Biochemist: The target is the flagellar assembly factor FliW from Alphaproteobacteria: MKDNNKTRQDTPMVDVAESLKIYEFPTGVPGFPDLKKFYIQKLKDGFYDPLKLMVSVDNPAISFILYPHVNGESLFDKESLCDFAKAYDREQNDVDIYSVVTVREPNGHLHLTTNLKAPIVLDPNCQKGWQHILTSKDSDLAFPLEGLSENFQKVRAQNHS

The starting nanobody, numbered sequentially along its chain, is: EVQLVESGGGLVQPGGSLRLSCAASDYTLSDSKNGWYRQAPGKGREFVAAIGYDDVALYADSVKGRFTISRDNSKNTVYLQMNSLRAEDTAVYYCAASSIWRPGFRYWGQGTQVTVSS

Co-folded model of the target and the binder:
């Protein structure tokens, strides 16, 4: 949808900076309970799709690579996505759901996995976030992202000079 | 090997300005996240400013409005413009960089001394 383009006139840099969405995590994230403010950093379009980066505003040395779970491209079933939203009194369409990605490079080959035991739930309307810890044993801590691993390996090789 | 080299430090009076530079070799800053940290005597290293892959800048509350981080991709260099300097800004300033694939900063410079004194 492109009907909201009428306000895309250049605004002062101050206005752009004030539109930065900073999510507050009331209880932090596991391992970093004192880091409570994060923002989602854009990555080069098409190059790193669909990954995003969540950066601590309090300590930008700390960041997390995120895999988005959207309709048709989610490793969680629809009932689970709805349950994650309901845990925070939201509907699924009111939240963005992610899982944290770990990158390893054994023998020079990229191997990406994602943690399906601890999805991240973001509410962009009130700018709050939670890392939702699953107690079920049905979820995988290191679910392989084989398609992305192969794609990023190709992209790295093609961009090598 | 990756090297980050800071420059531009020195002695300045309160209210003065300095511009720090961090030049990278064997590492492309335009594809990375970059930051400035500082360490005063007897204190731990503290966050000052960072610039993300998307060129969005973040600042510690103590320097917001006085310091500006920027990046010149054509020179593979990150800058810290420091204005309205105070005695509390006296520290060794370190440049940091890392790829988006790491959850922290992997590469650090050796630091440049900034001393604010009358």
């Amino acid at each position: 949808m492109k009907d909201n383009n009428k306000t895309r006139q250049d605004t002062p840099m101050v206005d752009v900076a004030e539109s930065l969405k900073i999510y507050e995590f009331p209880t932090g994230v596991p391992g970093f309970p004192d880091l409570k403010k994060f923002y989602i950093q854009k990555l080069k379009d098409g190059f790193y799709d669909p990954l995003k980066l969540m950066v601590s505003v309090d300590n930008p040395a700390i960041s997390f690579i995120l895999y988005p779970h959207v309709n048709g491209e989610s490793l969680f079933d629809k009932e689970s996505l709805c349950d994650f939203a309901k845990a925070y009194d939201r509907e699924q369409n009111d939240v963005d759901i992610y899982s944290v990605v770990t990158v390893r490079e054994p023998n020079g080959h990229l191997h990406l996995t994602t943690n399906l035991k601890a999805p991240i739930v973001l509410d962009p309307n009130c700018q709050k976030g939670w890392q939702h810890i699953l107690t079920s044993k049905d979820s995988d801590l290191a679910f392989p992202l084989e398609g992305l691993s192969e794609n990023f390996q190709k992209v790295r090789a093609q961009n090598h000079s | 090997e990756v090297q980050l080299v800071e420059s531009g430090g020195g002695l300045v009076q309160p209210g003065g300005s300095l511009r720090l530079s961090c030049a990278a070799s064997d590492y492309t800053l335009s594809d990375s996240k970059n930051g400035w940290y500082r360490q005063a005597p007897g204190k731990g290293r503290e966050f000052v400013a960072a610039i993300g892959y998307d060129d969005v800048a973040l600042y510690a509350d103590s320097v917001k409005g006085r310091f500006t981080i920027s990046r010149d991709n054509s020179k593979n260099t990150v800058y810290l413009q420091m204005n309205s300097l105070r005695a509390e800004d006296t520290a060794v300033y370190y440049c940091a960089a890392s790829s988006i694939w790491r959850p922290g900063f992997r590469y650090w410079g050796q630091g440049t001394q900034v001393t604010v004194s009358s």

Structural biologist: All the structures and effects on binding here are computational predictions, not measurements.

Biochemist: The first step changes the binder with G52R and F105Y. What happens?

Structural biologist: G52 in CDR2 grazes target Q41, while F105 in CDR3 rests on target P60 and A61. The pair ranks lower, so the parent sequence stays. No reliable binding pose emerges, and neither change can be singled out.

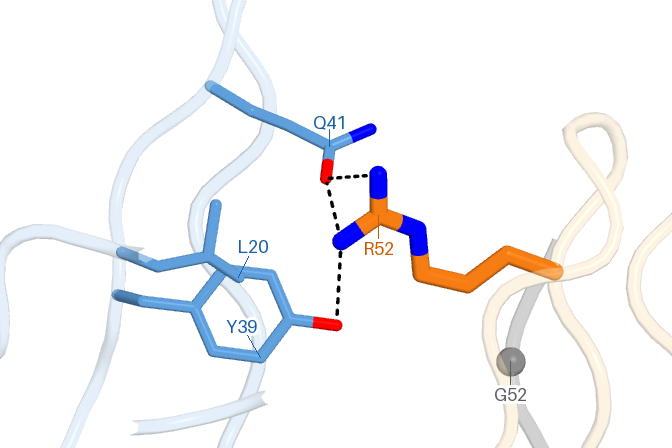
G52R near target L20, Y39 and Q41, with the old side chain gray, the new one orange and target residues blue. Here and below, any dashes link polar atoms that lie close in one sampled model; the description keeps to bonds found in a majority of the models.

Biochemist: What about K33T, G52D and P103T?

Structural biologist: K33 in CDR1 hydrogen-bonds to target S63, G52 lies by target Q41, and P103 in CDR3 brushes target A61 and S63. The calculation disfavors the combination and cannot place it with confidence. Losing the lysine's bond may contribute.

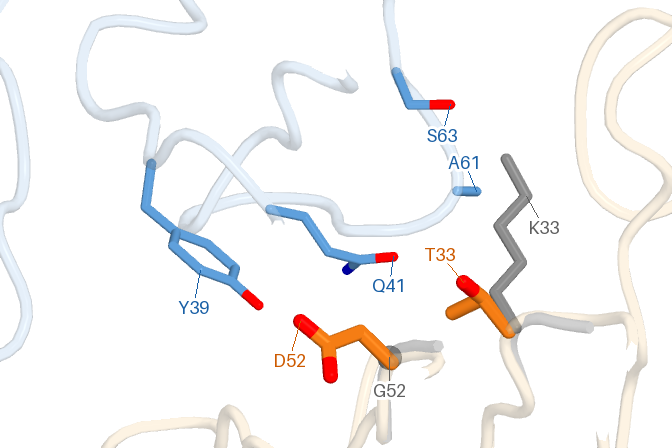
K33T and G52D laid onto the earlier pose, with target Y39, Q41, A61 and S63.

Biochemist: And Y53F alone?

Structural biologist: Y53 in CDR2 lies against target L43 and K44, and its backbone bonds to target Q41. Predicted affinity is lower. The pose becomes uncertain, but since only a hydroxyl is removed, that group appears to matter.

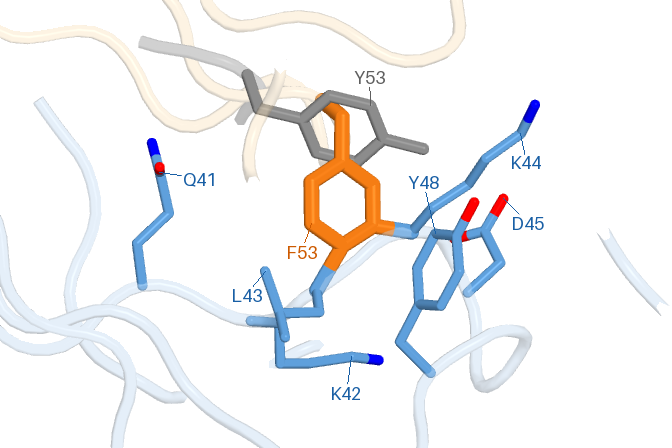
Y53F beside target Q41 through D45 and Y48.

Biochemist: How do Y53Q and F105L fare?

Structural biologist: They replace the rings lying on target L43 and K44 and on target P60 and A61, respectively. This step ranks lower, with no dependable pose. Less aromatic surface is a possible cause, at either site.

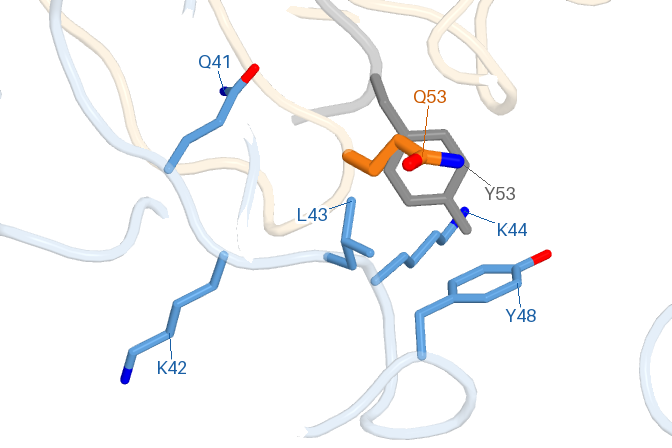
Y53Q beside target Q41 through K44 and Y48.

Biochemist: What do I100L and W101M do in CDR3?

Structural biologist: I100 contacts target L43 and Y48, and W101 sits among target Y48, L51, I65 and F152. The pair is disfavored by the calculation and has no settled placement. Both replacements are hydrophobic, so this patch may need a particular shape as well as nonpolar character.

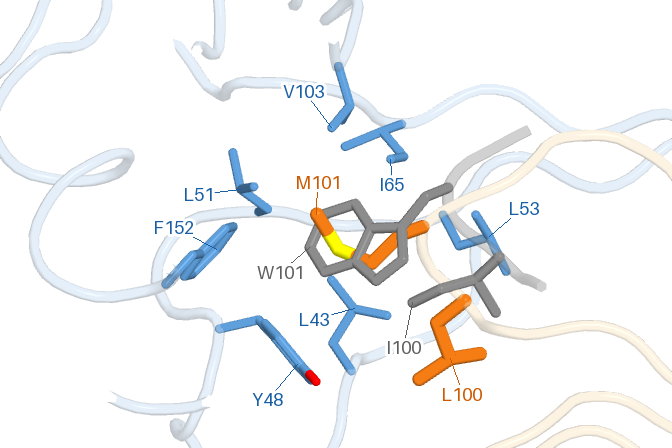
I100L and W101M with target L43, Y48, L51, I65 and F152.

Biochemist: Next come D54E, V56P and P103Q.

Structural biologist: In CDR2, D54 leans on target Q41 and V56 on target L20 and Y39, while P103 skims target A61 and S63. Predicted affinity drops. Proline might strain CDR2, but there is no trustworthy pose to check that against.

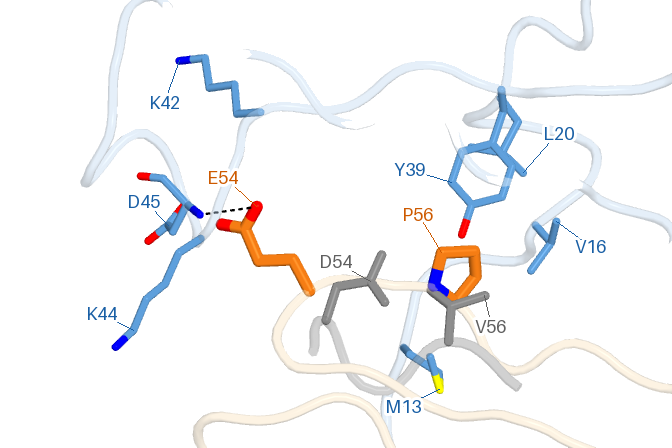
D54E and V56P with target residues including L20, Y39, K42 and K44.

Biochemist: What about G52Y by itself?

Structural biologist: The glycine only just reaches target Q41. Tyrosine ranks lower, so the starting design remains the parent sequence. The placement is uncertain; perhaps a large, rigid ring does not fit here.

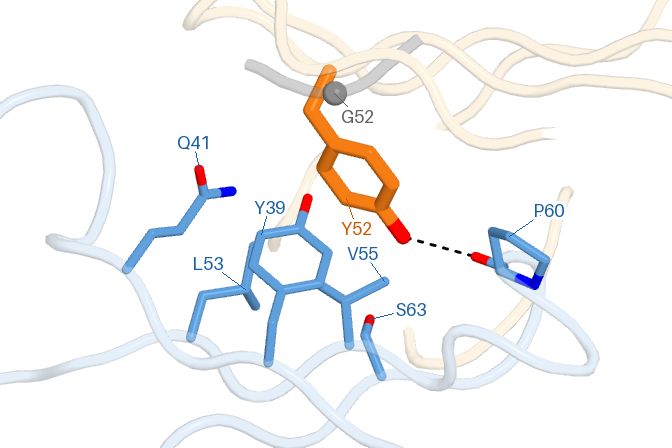
G52Y with target Y39, Q41, L53, V55, P60 and S63.

Biochemist: And G52L with P103T and R106Q?

Structural biologist: G52 has its faint touch on target Q41, P103 grazes target A61 and S63, and R106 in CDR3 makes no lasting contact. The calculation favors this step, and all three changes enter the parent sequence. L52 nestles against target Y39, Q41 and V55, whereas T103 touches lightly and Q106 stays free. Leucine plausibly fills a largely nonpolar gap that suits charged or aromatic side chains less well, though its effect is not isolated.

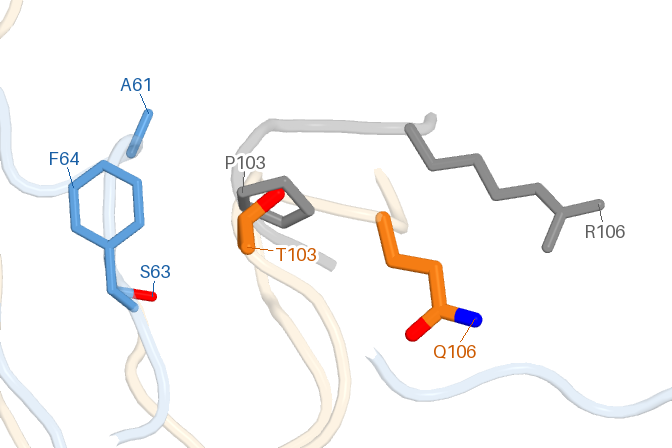
P103T and R106Q with target A61, S63 and F64.

Biochemist: What follows from D31N and D55G?

Structural biologist: D31 in CDR1 forms a salt bridge with target K44, and D55 in CDR2 has no steady partner. Predicted affinity is higher, and both changes carry forward. N31 only brushes target D45, Y48 and N159, and G55 stays unengaged, but the pose shifts. Binder Y27 meets target N159 and H160, and binder T28 forms a backbone-to-backbone bond with N159. These gains may outweigh losing the bridge, binder Y37's bond to target N59 and binder L52's contact with target Q41.

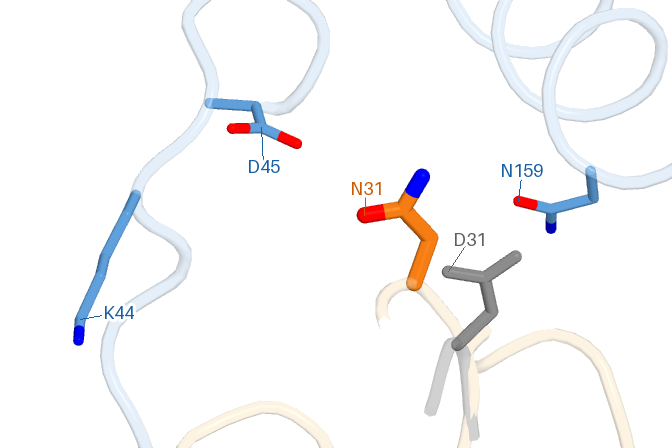
D31N with target K44, D45 and N159.

Biochemist: What if N31D restores the aspartate?

Structural biologist: N31 is in glancing contact with target D45, Y48 and N159. The reversal ranks lower, so asparagine stays. The bridge to target K44 returns, along with binder Y37's bond and L52's contact, but CDR1 releases target N159 and H160. Position 31 therefore matters in its own right, perhaps because the bridge holds the binder in a less favorable pose.

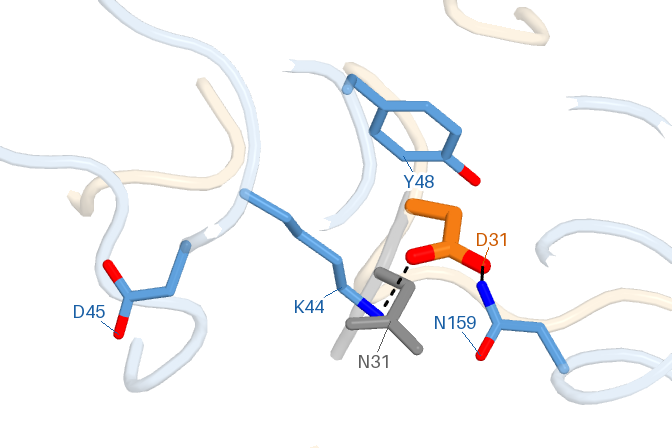
N31D with target K44, D45, Y48 and N159.

Biochemist: How about Y27H, T28H and N31L, all in CDR1?

Structural biologist: Y27 lies on target N159 and H160, T28 bonds to N159's backbone, and N31 sits loosely nearby. The calculation disfavors the trio. L31 settles against target K44 and Y48 in a shifted pose, but H27 disengages and H28 hardly reaches target H160. CDR2 also loses contacts with target Y39 and Y48. Gains elsewhere, including binder Y37's bond to target N59, apparently fail to compensate.

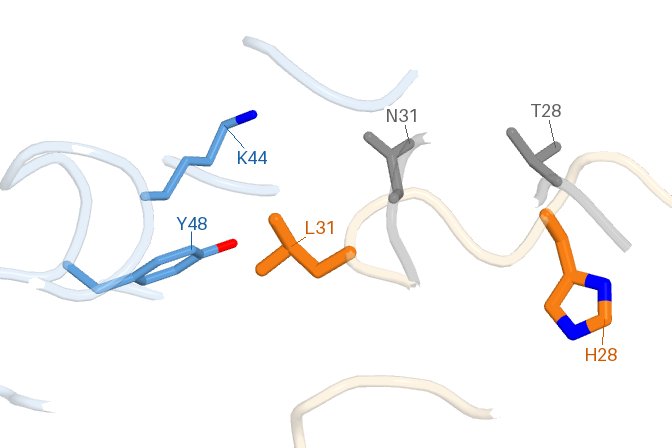
N31L and T28H with target K44 and Y48, the old binder laid onto the new pose.

Biochemist: And Y27F with G104N?

Structural biologist: Y27 rests on target N159 and H160, while G104 in CDR3 shares a backbone hydrogen bond with target A61. Predicted affinity is about unchanged, and the parent sequence stays. F27 keeps both contacts, suggesting they need only the ring. N104 loses the backbone bond and binder Y107 slips off target H160, possibly offset by new bonds from binder D26 to target H160 and binder Y37 to target N59 and A61.

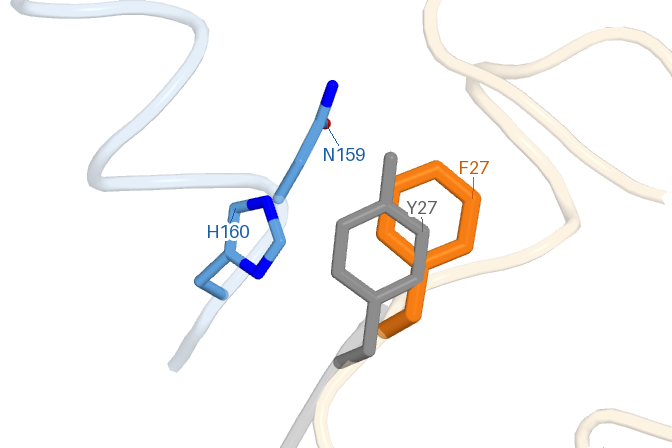
Y27F with target N159 and H160.

Biochemist: What does I100S do?

Structural biologist: The isoleucine presses on target L43 and Y48. Serine ranks higher and joins the parent sequence. It scarcely touches target K44 and L53, but the pose moves: binder Y53 gains contact with target Q41 and a bond to target K42's backbone, and binder D54 bonds to Q41. Binder Y27 and T28 lose their hold on the target's tail. The smaller residue probably lets CDR2 seat more closely.

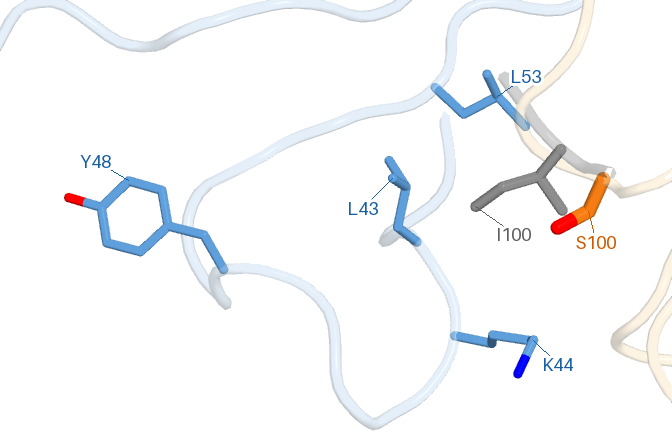
I100S with target L43, K44, Y48 and L53.

Biochemist: How does Y53F fare in this background?

Structural biologist: Y53 now lies along target Q41, L43 and K44 and hydrogen-bonds to the backbone of target K42, L43 and K44. Predicted affinity is far lower. Phenylalanine keeps the packing but loses those bonds, which points to the hydroxyl as an anchor. Binder W101 also leaves target F47, and renewed CDR1 contacts with the tail do not rescue the design.

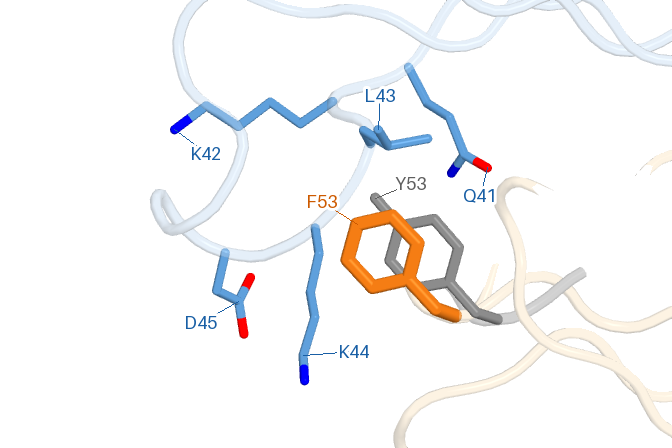
Y53F with target Q41 through D45.

Biochemist: What about D54E, R102K and F105L?

Structural biologist: D54 bonds to target Y39 and Q41, R102 in CDR3 forms a salt bridge with target E105 near target R156, and F105 covers target A61. This step is strongly disfavored by the calculation. In a shifted pose, E54 loses both bonds, K102 trades the bridge for a bond from its backbone to target S63, and L105 still meets A61. The charges are preserved, so side-chain geometry may be what counts, though the blame cannot be divided.

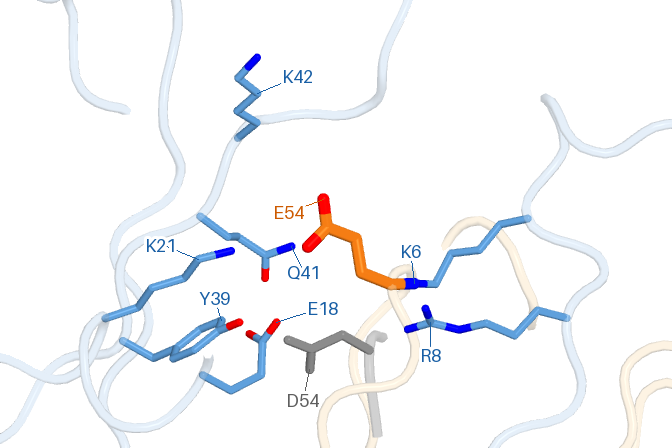
D54E with target residues including K21, Y39, Q41 and K42.

Biochemist: And Y53G with Y107F?

Structural biologist: Y53 grips target Q41 through K44, whereas Y107 in CDR3 merely grazes target H160. The pair ranks far lower. F107 stays peripheral and G53 keeps only a faint touch on Q41. The pose moves, costing binder D54 its bond to Q41 and binder L58 its contact with target V57. Removing the Y53 side chain is the likelier cause.

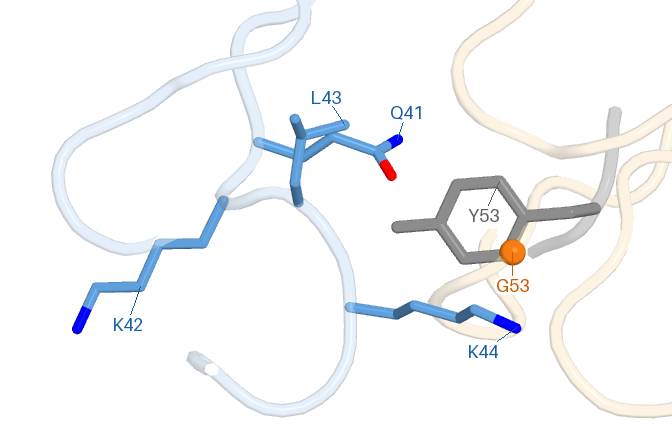
Y53G with target Q41, K42, L43 and K44.

Biochemist: What comes of reversing a charge with D26K?

Structural biologist: D26 in CDR1 has no stable contact with the target. The variant ranks about level and is not kept. Lysine finds no partner either, which probably explains the indifference.

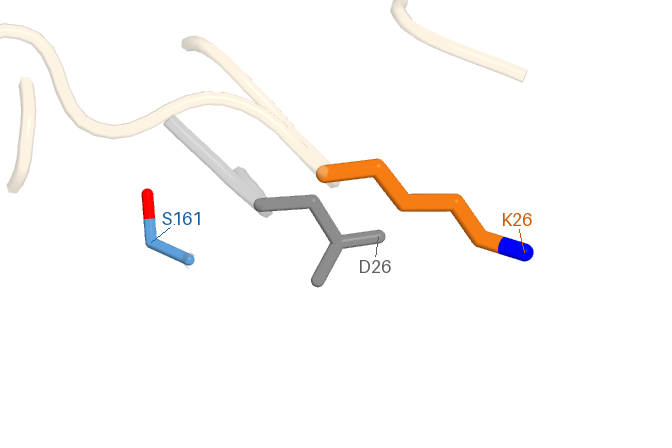
D26K with target S161.

Biochemist: And R102Y?

Structural biologist: R102 pairs with target E105, though it also sits close to the positive target R156. Predicted affinity is lower, so arginine stays. Tyrosine lies against target I65, V103 and F152, but the bridge disappears, binder W101 loses target V103 and L110, and binder T103 loses its bond to target A61. The ring may be competing with the tryptophan for one patch.

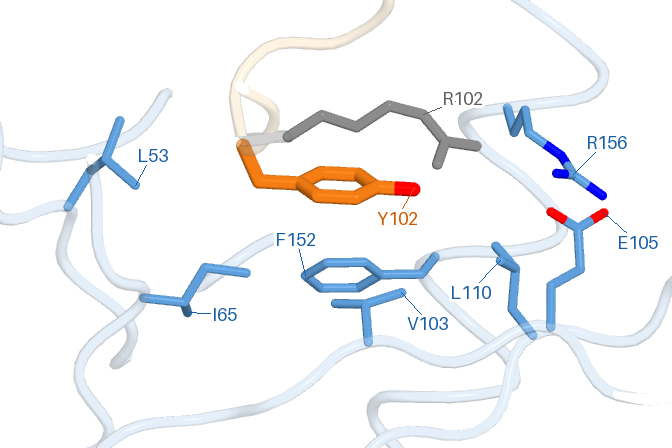
R102Y with target I65, V103, E105, L110, F152 and R156.

Biochemist: Which design is best overall?

Structural biologist: The one carrying D31N, G52L, D55G, I100S, P103T and R106Q, which ranks far higher than the start and has a confidently predicted interface: EVQLVESGGGLVQPGGSLRLSCAASDYTLSNSKNGWYRQAPGKGREFVAAILYDGVALYADSVKGRFTISRDNSKNTVYLQMNSLRAEDTAVYYCAASSSWRTGFQYWGQGTQVTVSS

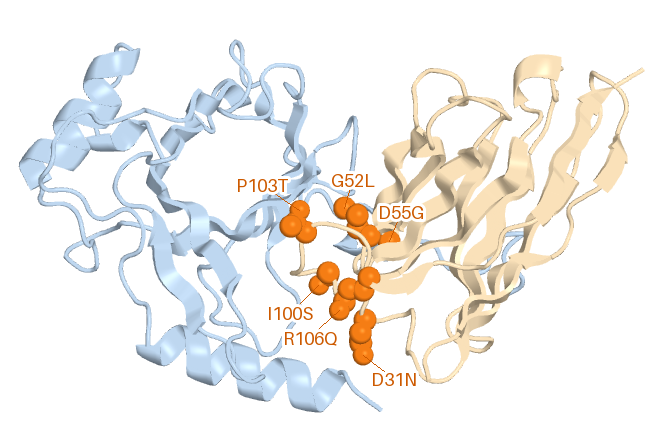
The whole final complex, target pale blue and binder pale orange, with side chains that differ from the start as orange spheres.

Biochemist: So what does this target want from a binder?

Structural biologist: The predictions favor a CDR2 fitted against target Y39 through K44. Tyrosine at binder position 53 has the clearest support, with a ring for packing and a hydroxyl for the target's backbone. Beside it, binder D54 bonds to target Y39 and Q41, and nonpolar L52 and V56 cover target Y39. Binder F47, A50 and L58 surround target P60.

In CDR3, they favor a small serine at 100 and an arginine at 102 to pair with target E105. Binder W101 occupies the hydrophobic patch of target F47, I65, V103, L110 and F152, while binder T103, G104 and F105 hold target A61, although changes at those four positions come only in combinations.

They disfavor stripping the hydroxyl or ring from position 53, putting tyrosine at 52 or 102, and, in the background tried, restoring aspartate at 31. Even conservative swaps deserve caution, and an added contact, salt bridges included, can lower predicted affinity when it comes at the expense of the overall fit.